Student: The target is a DUF3558 domain-containing protein from an Acidobacteriota bacterium.

Target sequence: MTARARLALLLLIFPFGFLGCDKSAGTDTGIGIVVKPVISQPDAPPKAISACSLLTQEEATAILGEPVEKPTDSATGGTVTNCNWMTPSFHGVGILVRLASSPAEAETVRIEAHRQSKSVSGVDPEDVTGLGESAYWAGGRINQLNVFKGNYWLIITANKGNEGDNLALAKAVAEKAVARLG

Starting binder: QNRLRFYRNQFIRNLQVLLIDLYLDSDDEPVEFDDFSKEEKIELVKKHSPGFADDAEEILEFVFSQ

Structure prediction before any mutation:
């Protein structure tokens, strides 16, 4: 299956782009290529923590050193949540949370995300210690800190200063967010 | 410039998760960020984040002009 065949398949399968990705145990739930709702099979993943619950507006303001507007999220429920804290000058921080369905999936995600990082950023990822179980910084054309703890993948972004400043901001966010994962 | 960087962050991290989810759903071949054309990347994110639809091309041009 080529990458274009996968994209076409993705477009056919993703009619649920917004809130439609969460499928209950109905008789006709079309997620993935072929999804059979088998009542005896527990295939509902645990819900991800709301990304907006991982950092308060006050914490974001203190970290950025400027007042932030009301946090915005682009998804609630399901396995992926997002939150952004932005200033009127478009400075800000953001958190994406992805919850893997199992430790095996979490390990696969960690390895594959790290492998893909250079093609996205244009530079080799830099390992970061002291945050979660594993972490790396993707600099270059993007500025994001990737943190893995348990089945969670956090993508933390920061935009206010140069790359070194943004790494420091992202680490400050990660300390608060990871502590709230338990 | 700050606007583009802020929206770049949102756009790219969502795209990365979508590519990982596609990898998990496929056992035939790896999914590479570079295997998708700019247009394919735009369409992928438009489906999942239509709020970026108007800015997606500008954001991608910004990302890869660096």
């Amino acid at each position: 299956m080529t990458a274009r065949a996968r994209l076409a398949l993705l477009l056919l399968i993703f009619p649920f782009g917004f809130l439609g990705c969460d499928k209950s145990a109905g008789t006709d739930t079309g997620i993935g290529i072929v999804v059979k709702p088998v009542i005896s099979q527990p295939d509902a993943p645990p819900k991800a923590i709301s990304a907006c619950s991982l950092l308060t507006q006050e914490e974001a303001t203190a970290i950025l050193g400027e007042p932030v507007e009301k946090p915005t999220d682009s998804a609630t429920g399901g396995t992926v949540t997002n939150c952004n804290w932005m200033t009127p000058s478009f400075h800000g921080v953001g958190i994406l949370v992805r919850l893997a369905s199992s430790p095996a999936e979490a390990e696969t995600v960690r390895i594959e995300a790290h492998r893909q990082s250079k093609s996205v950023s244009g530079v080799d990822p830099e390992d970061v210690t002291g945050l979660g179980e594993s972490a790396y910084w993707a600099g270059g054309r993007i500025n994001q800190l990737n943190v893995f703890k348990g089945n969670y993948w956090l993508i933390i972004t920061a935009n206010k200063g140069n790359e070194g400043d943004n790494l420091a901001l992202a680490k400050a966010v990660a300390e608060k967010a990871v502590a709230r994962l338990g | 410039q700050n606007r583009l960087r802020f929206y770049r962050n949102q756009f790219i991290r969502n795209l990365q998760v979508l590519l990982i989810d596609l990898y998990l759903d496929s056992d035939d071949e790896p999914v590479e960020f570079d295997d998708f054309s700019k247009e394919e990347k735009i369409e992928l994110v438009k489906k999942h984040s239509p709020g970026f639809a108007d800015d997606a091309e500008e954001i991608l041009e910004f990302v890869f002009s660096q």

All structures and outcomes here are computed predictions, with none confirmed by experiment.

The first mutant combines F6H in the binder's first helix with K47H in its second. F6 rests on target N84, M86 and G92, while K47 touches target L11 and hydrogen-bonds to its backbone. What happens?

Tutor: The modelled interaction stays about the same, so the starting design remains the current lead. H6 keeps only target M86, and H47 just grazes target L10 and P15. The lost contacts appear dispensable.

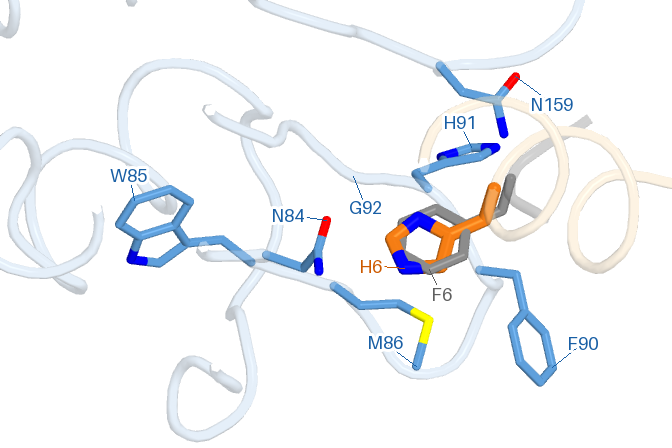
F6H near target N84, M86 and G92, with the old side chain gray, the new one orange and target residues blue. Dashes in these pictures mark polar contacts in a single prediction; the text counts only contacts that most of the models share.

Student: L24, in the first helix, lies against target E105, T108 and V109. What does L24R do?

Tutor: This mutant is expected to be a weaker binder. The arginine forms a salt bridge with target E105, but gives up T108 and V109 and sits near target R98. Repulsion between the positive charges, along with lost packing, probably outweighs the new bridge.

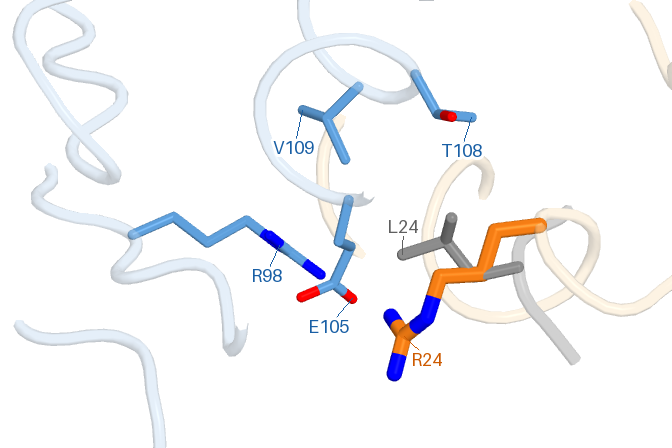
L24R among target R98, E105, T108 and V109.

Student: One helical turn earlier, I20 nestles among target V109, E112, A113 and W153. How does I20Y fare?

Tutor: The modelled interaction gets much weaker. Tyrosine keeps three of those partners but loses V109, and binder L24 slips off target T108. The largely hydrophobic pocket likely fits a compact, branched side chain better than a bulky ring with a polar tip.

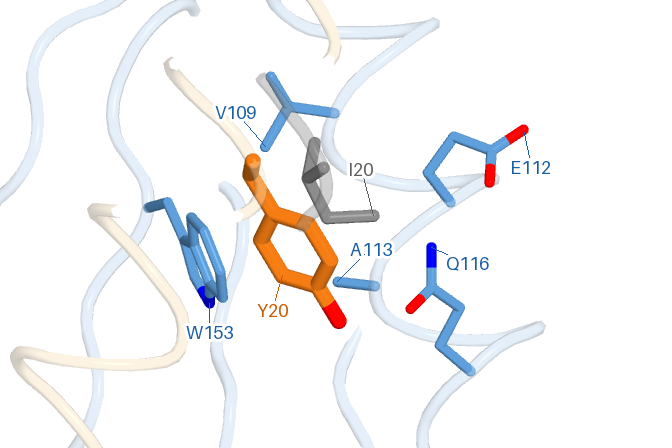
I20Y beside target V109, E112, A113 and W153.

Student: What about N9D with E29K? N9, in the first helix, touches target T157, and E29, in the binder's loop, only brushes target M1 and R6.

Tutor: By the model, this mutant is about as likely to bind as the current lead, which stays. D9, similar in shape to asparagine, still meets target T157, and K29 has no lasting partner. Neither charge change seems to matter much in this pairing.

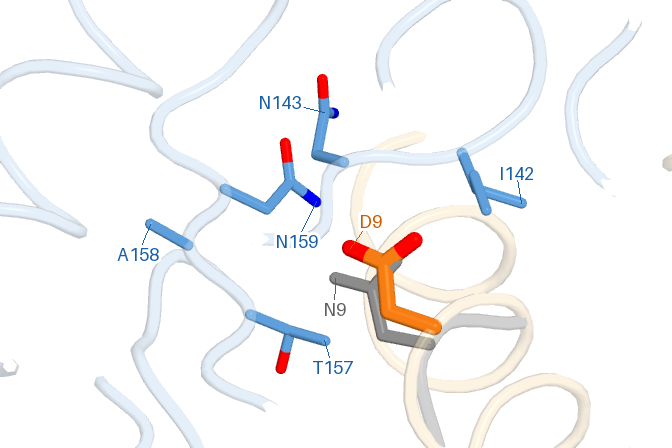
N9D near target I142, T157 and N159.

Student: Early in the first helix, R3 leans on target F90. What comes of R3Q?

Tutor: There is little change in the modelled interaction, and the substitution is not kept. Glutamine also leans on target F90, suggesting that this contact needs no positive charge. Binder R5 loses its contact with target N159 at no evident cost.

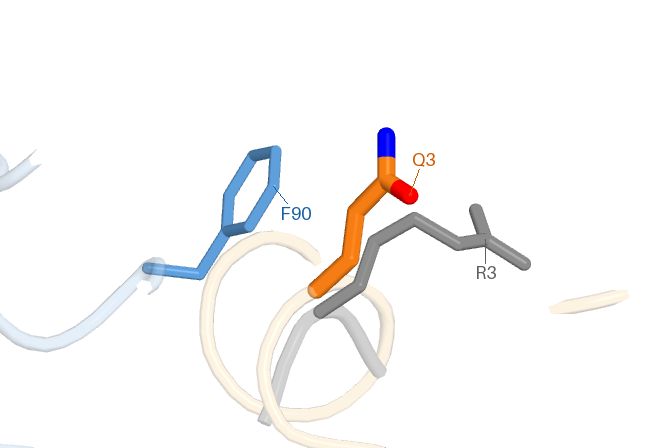
R3Q next to target F90.

Student: And E29S alone, at the loop position that skims target M1 and R6?

Tutor: It is expected to bind about equally well, so the current lead stands. Serine finds no steady partner on the target. The glutamate probably contributes little to begin with, which also fits the mutant containing E29K.

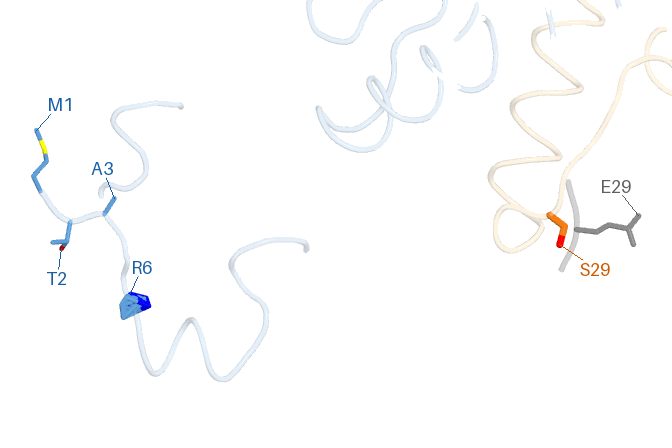
E29S near target M1, A3 and R6.

Student: R13Q and I20E come together in the first helix. R13 hydrogen-bonds to target N82, N84 and T157 and lies across G94, L96 and I155. I20 fills the pocket of target V109, E112, A113 and W153. What is the result?

Tutor: The mutant is less likely to bind, by the model. Q13 touches target L96, I155 and T157, but trades arginine's hydrogen bonds for one to the I155 backbone. E20 hydrogen-bonds to target Q116, yet loses V109 and brings a negative charge close to E112. Either substitution could be responsible.

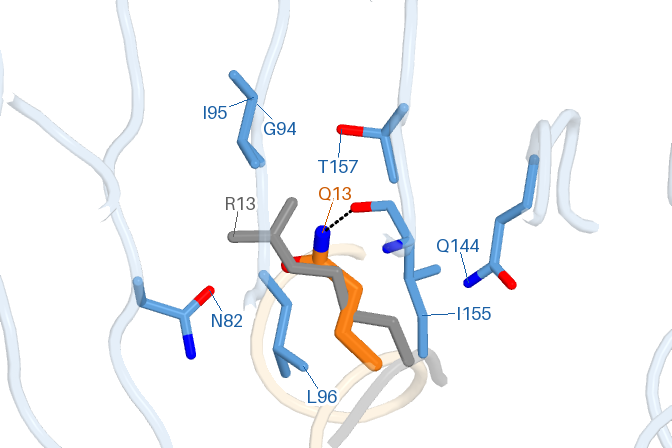
R13Q with target N82, L96, I155 and T157.

Student: In the second helix, E40 forms a salt bridge with target R4 and touches target L7. What does E40V do?

Tutor: The modelled interaction holds roughly steady, and the current lead is unchanged. Valine loses the bridge but sits against target L7 and L11. Hydrophobic contact may compensate, or the bridge may simply be worth little.

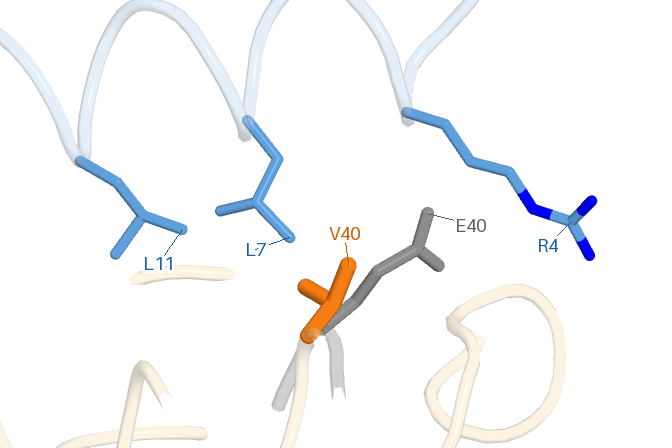
E40V facing target R4, L7 and L11.

Student: How about R13N with Q66W? R13 holds those hydrogen bonds to target N82, N84 and T157, and Q66, at the binder's end, touches target R141.

Tutor: A weaker binder is expected. N13 hydrogen-bonds to target Q144 and touches I155, but the original network is gone, while W66 still meets target R141. Both mutants that shorten R13 fare worse, suggesting that arginine's reach and multiple hydrogen-bond donors matter, although neither isolates that substitution.

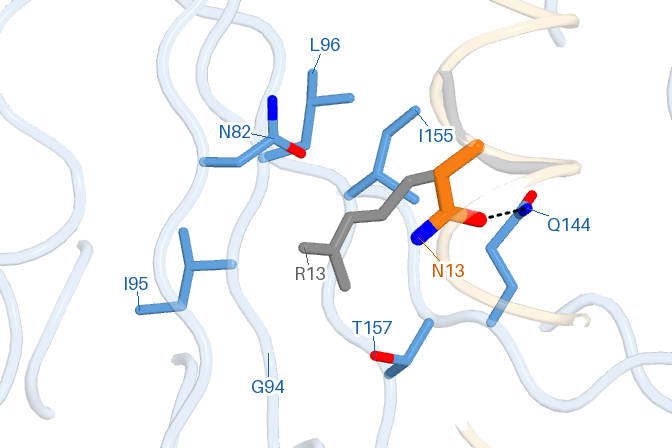
R13N with target N82, Q144, I155 and T157.

Student: Q10, in the first helix, hydrogen-bonds to target N84, and loop residue E32 forms a salt bridge with target R115. What follows from Q10F plus E32A?

Tutor: Binding is about as likely as before, by the model, and neither is carried forward. F10 settles against target N82, and A32 only grazes target Q116. The two polar contacts seem either minor or offset by new packing, including binder D34 against target S119.

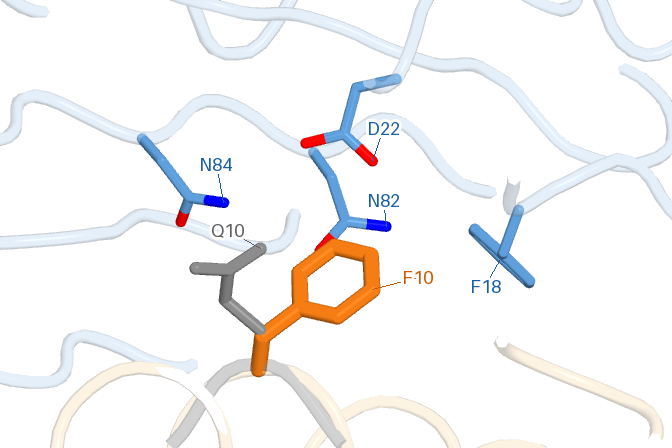
Q10F near target N82 and N84.

Student: I12M and Q16T both fall in the first helix. I12 touches target I142, while Q16 touches target V120 and hydrogen-bonds to Q144. How does the pair do?

Tutor: The modelled interaction gets stronger, and this mutant becomes the current lead. M12 keeps target I142, and its backbone hydrogen-bonds to Q144. T16 retains the bond to target Q144 and exchanges V120 for W153 and I155. Threonine offers both a hydroxyl and a methyl group, which plausibly suits this mixed polar and hydrophobic surface, but the credit belongs to the pair.

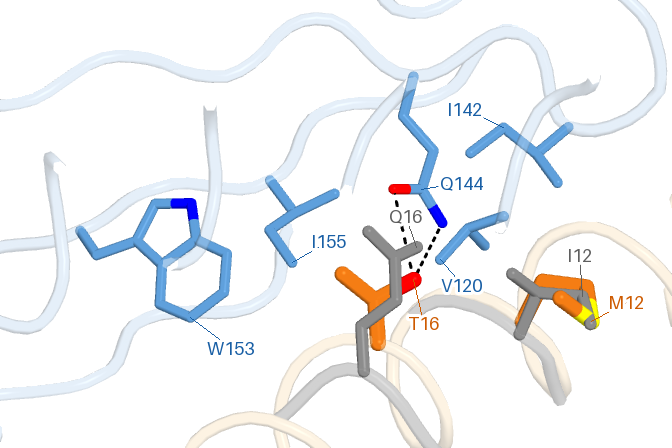
Q16T and I12M among target V120, I142, Q144, W153 and I155.

Student: In that lead, K47 of the second helix rests on target L11. What does K47Q change?

Tutor: Expected binding is much the same, so lysine stays. Glutamine rests on target L11 too. Together with the earlier histidine, this suggests that the position does not depend on a positive charge.

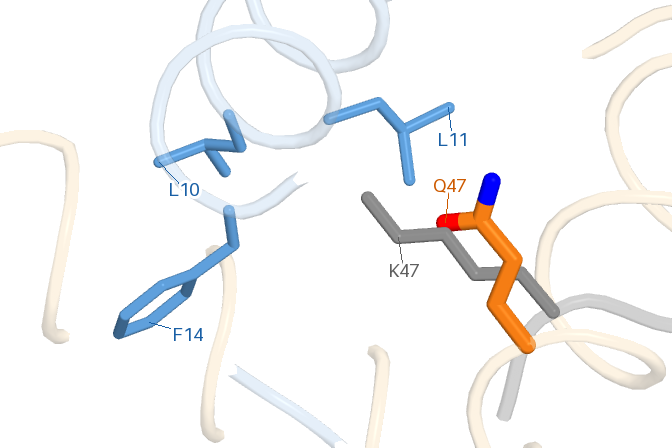
K47Q beside target L10, L11 and F14.

Student: Back in the first helix, F6 covers target N84, M86 and G92. What about F6Y?

Tutor: The mutant is about as likely to bind, by the model, and is not adopted. Tyrosine keeps target M86 and picks up F90 in place of N84 and G92. This patch appears to accept different rings, as with histidine earlier.

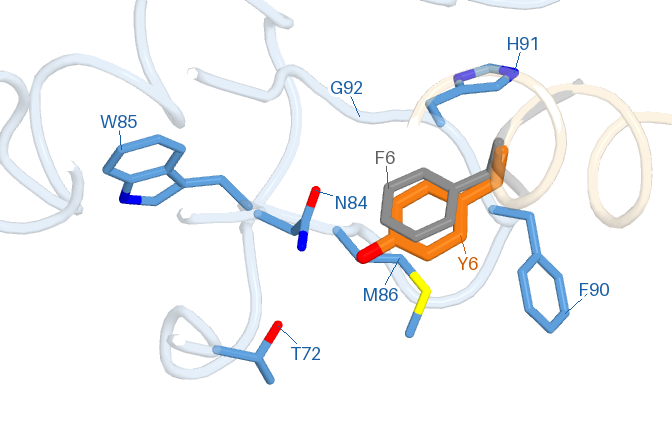
F6Y near target N84, M86, F90 and G92.

Student: N2, at the start of that helix, touches target F90 and H91 and hydrogen-bonds to H91 and the S89 backbone. How does N2D turn out?

Tutor: The modelled interaction is essentially unchanged, and N2 remains. Aspartate keeps the target F90 and H91 contacts but loses the S89 bond, perhaps because it lacks asparagine's amide donor. That bond seems to add little.

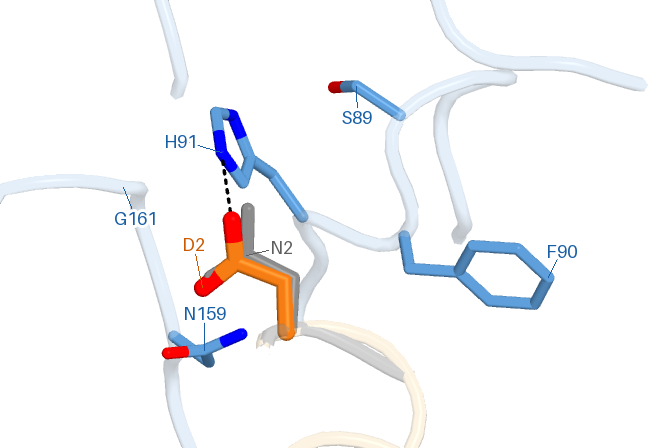
N2D with target S89, F90 and H91.

Student: In the binder's loop, F33 lies against target S119 and V120. What does F33Y do?

Tutor: This mutant is expected to be a stronger binder and becomes the current lead. Tyrosine keeps both partners and also reaches target R141, while binder V63 and F64 lose touch with that arginine. The hydroxyl probably extends the ring toward a polar neighbour, though no hydrogen bond is predicted there.

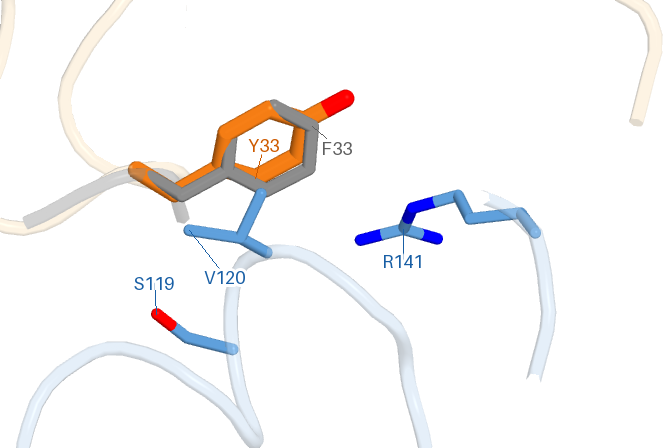
F33Y beside target S119, V120 and R141.

Student: What about R3E with L24R, at opposite ends of the first helix? In the current lead, R3 touches target F90 and L24 touches target E105.

Tutor: The mutant is far less likely to bind, by the model. E3 still meets target F90. R24 touches target V109 and forms a salt bridge with E105, but again approaches R98, and binder Y33 loses target R141. Repulsion at position 24 likely contributes. The drop is larger than for L24R alone, but the lead also differs, so the extra loss cannot be pinned on R3E.

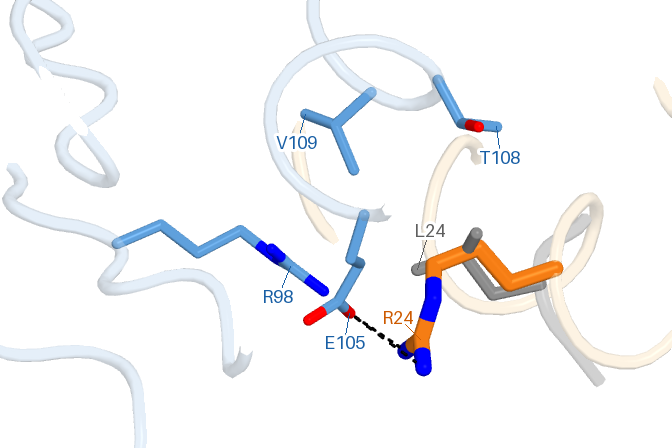
L24R near target R98, E105, T108 and V109.

Student: Which design comes out best overall?

Tutor: The one carrying I12M, Q16T and F33Y. It is expected to be a much stronger binder than the start, and its interface is predicted with confidence.

Final binder: QNRLRFYRNQFMRNLTVLLIDLYLDSDDEPVEYDDFSKEEKIELVKKHSPGFADDAEEILEFVFSQ

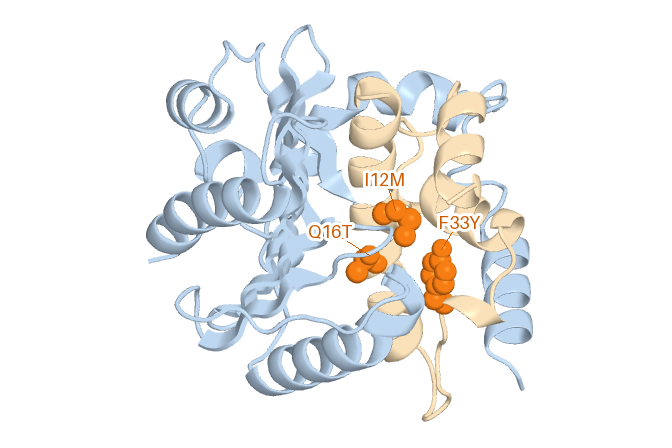
The whole final complex, with the target pale blue, the binder pale orange and the side chains changed by I12M, Q16T and F33Y as orange spheres.

Student: So what does this target want from a binder?

Tutor: The predictions favor a first helix that lies across the target's strands. At binder position 13 they appear to prefer a long arginine reaching target N82, N84 and T157. Methionine at 12 and threonine at 16 are favored as a pair, engaging target I142, Q144, W153 and I155. Position 20 suits a compact hydrophobic side chain between target V109 and W153, and position 24 does better with leucine than arginine. In the loop, tyrosine at 33 is favored, spanning target S119, V120 and R141.

Binder positions 2, 6, 9, 10, 29, 32, 40 and 47 tolerate the substitutions tried without predicted gain, as does position 3 with glutamine. The predictions argue against a bulky ring at 20, a positive charge at 24 near target R98 and, less certainly, a shorter side chain at 13 or a negative charge at 20 beside target E112.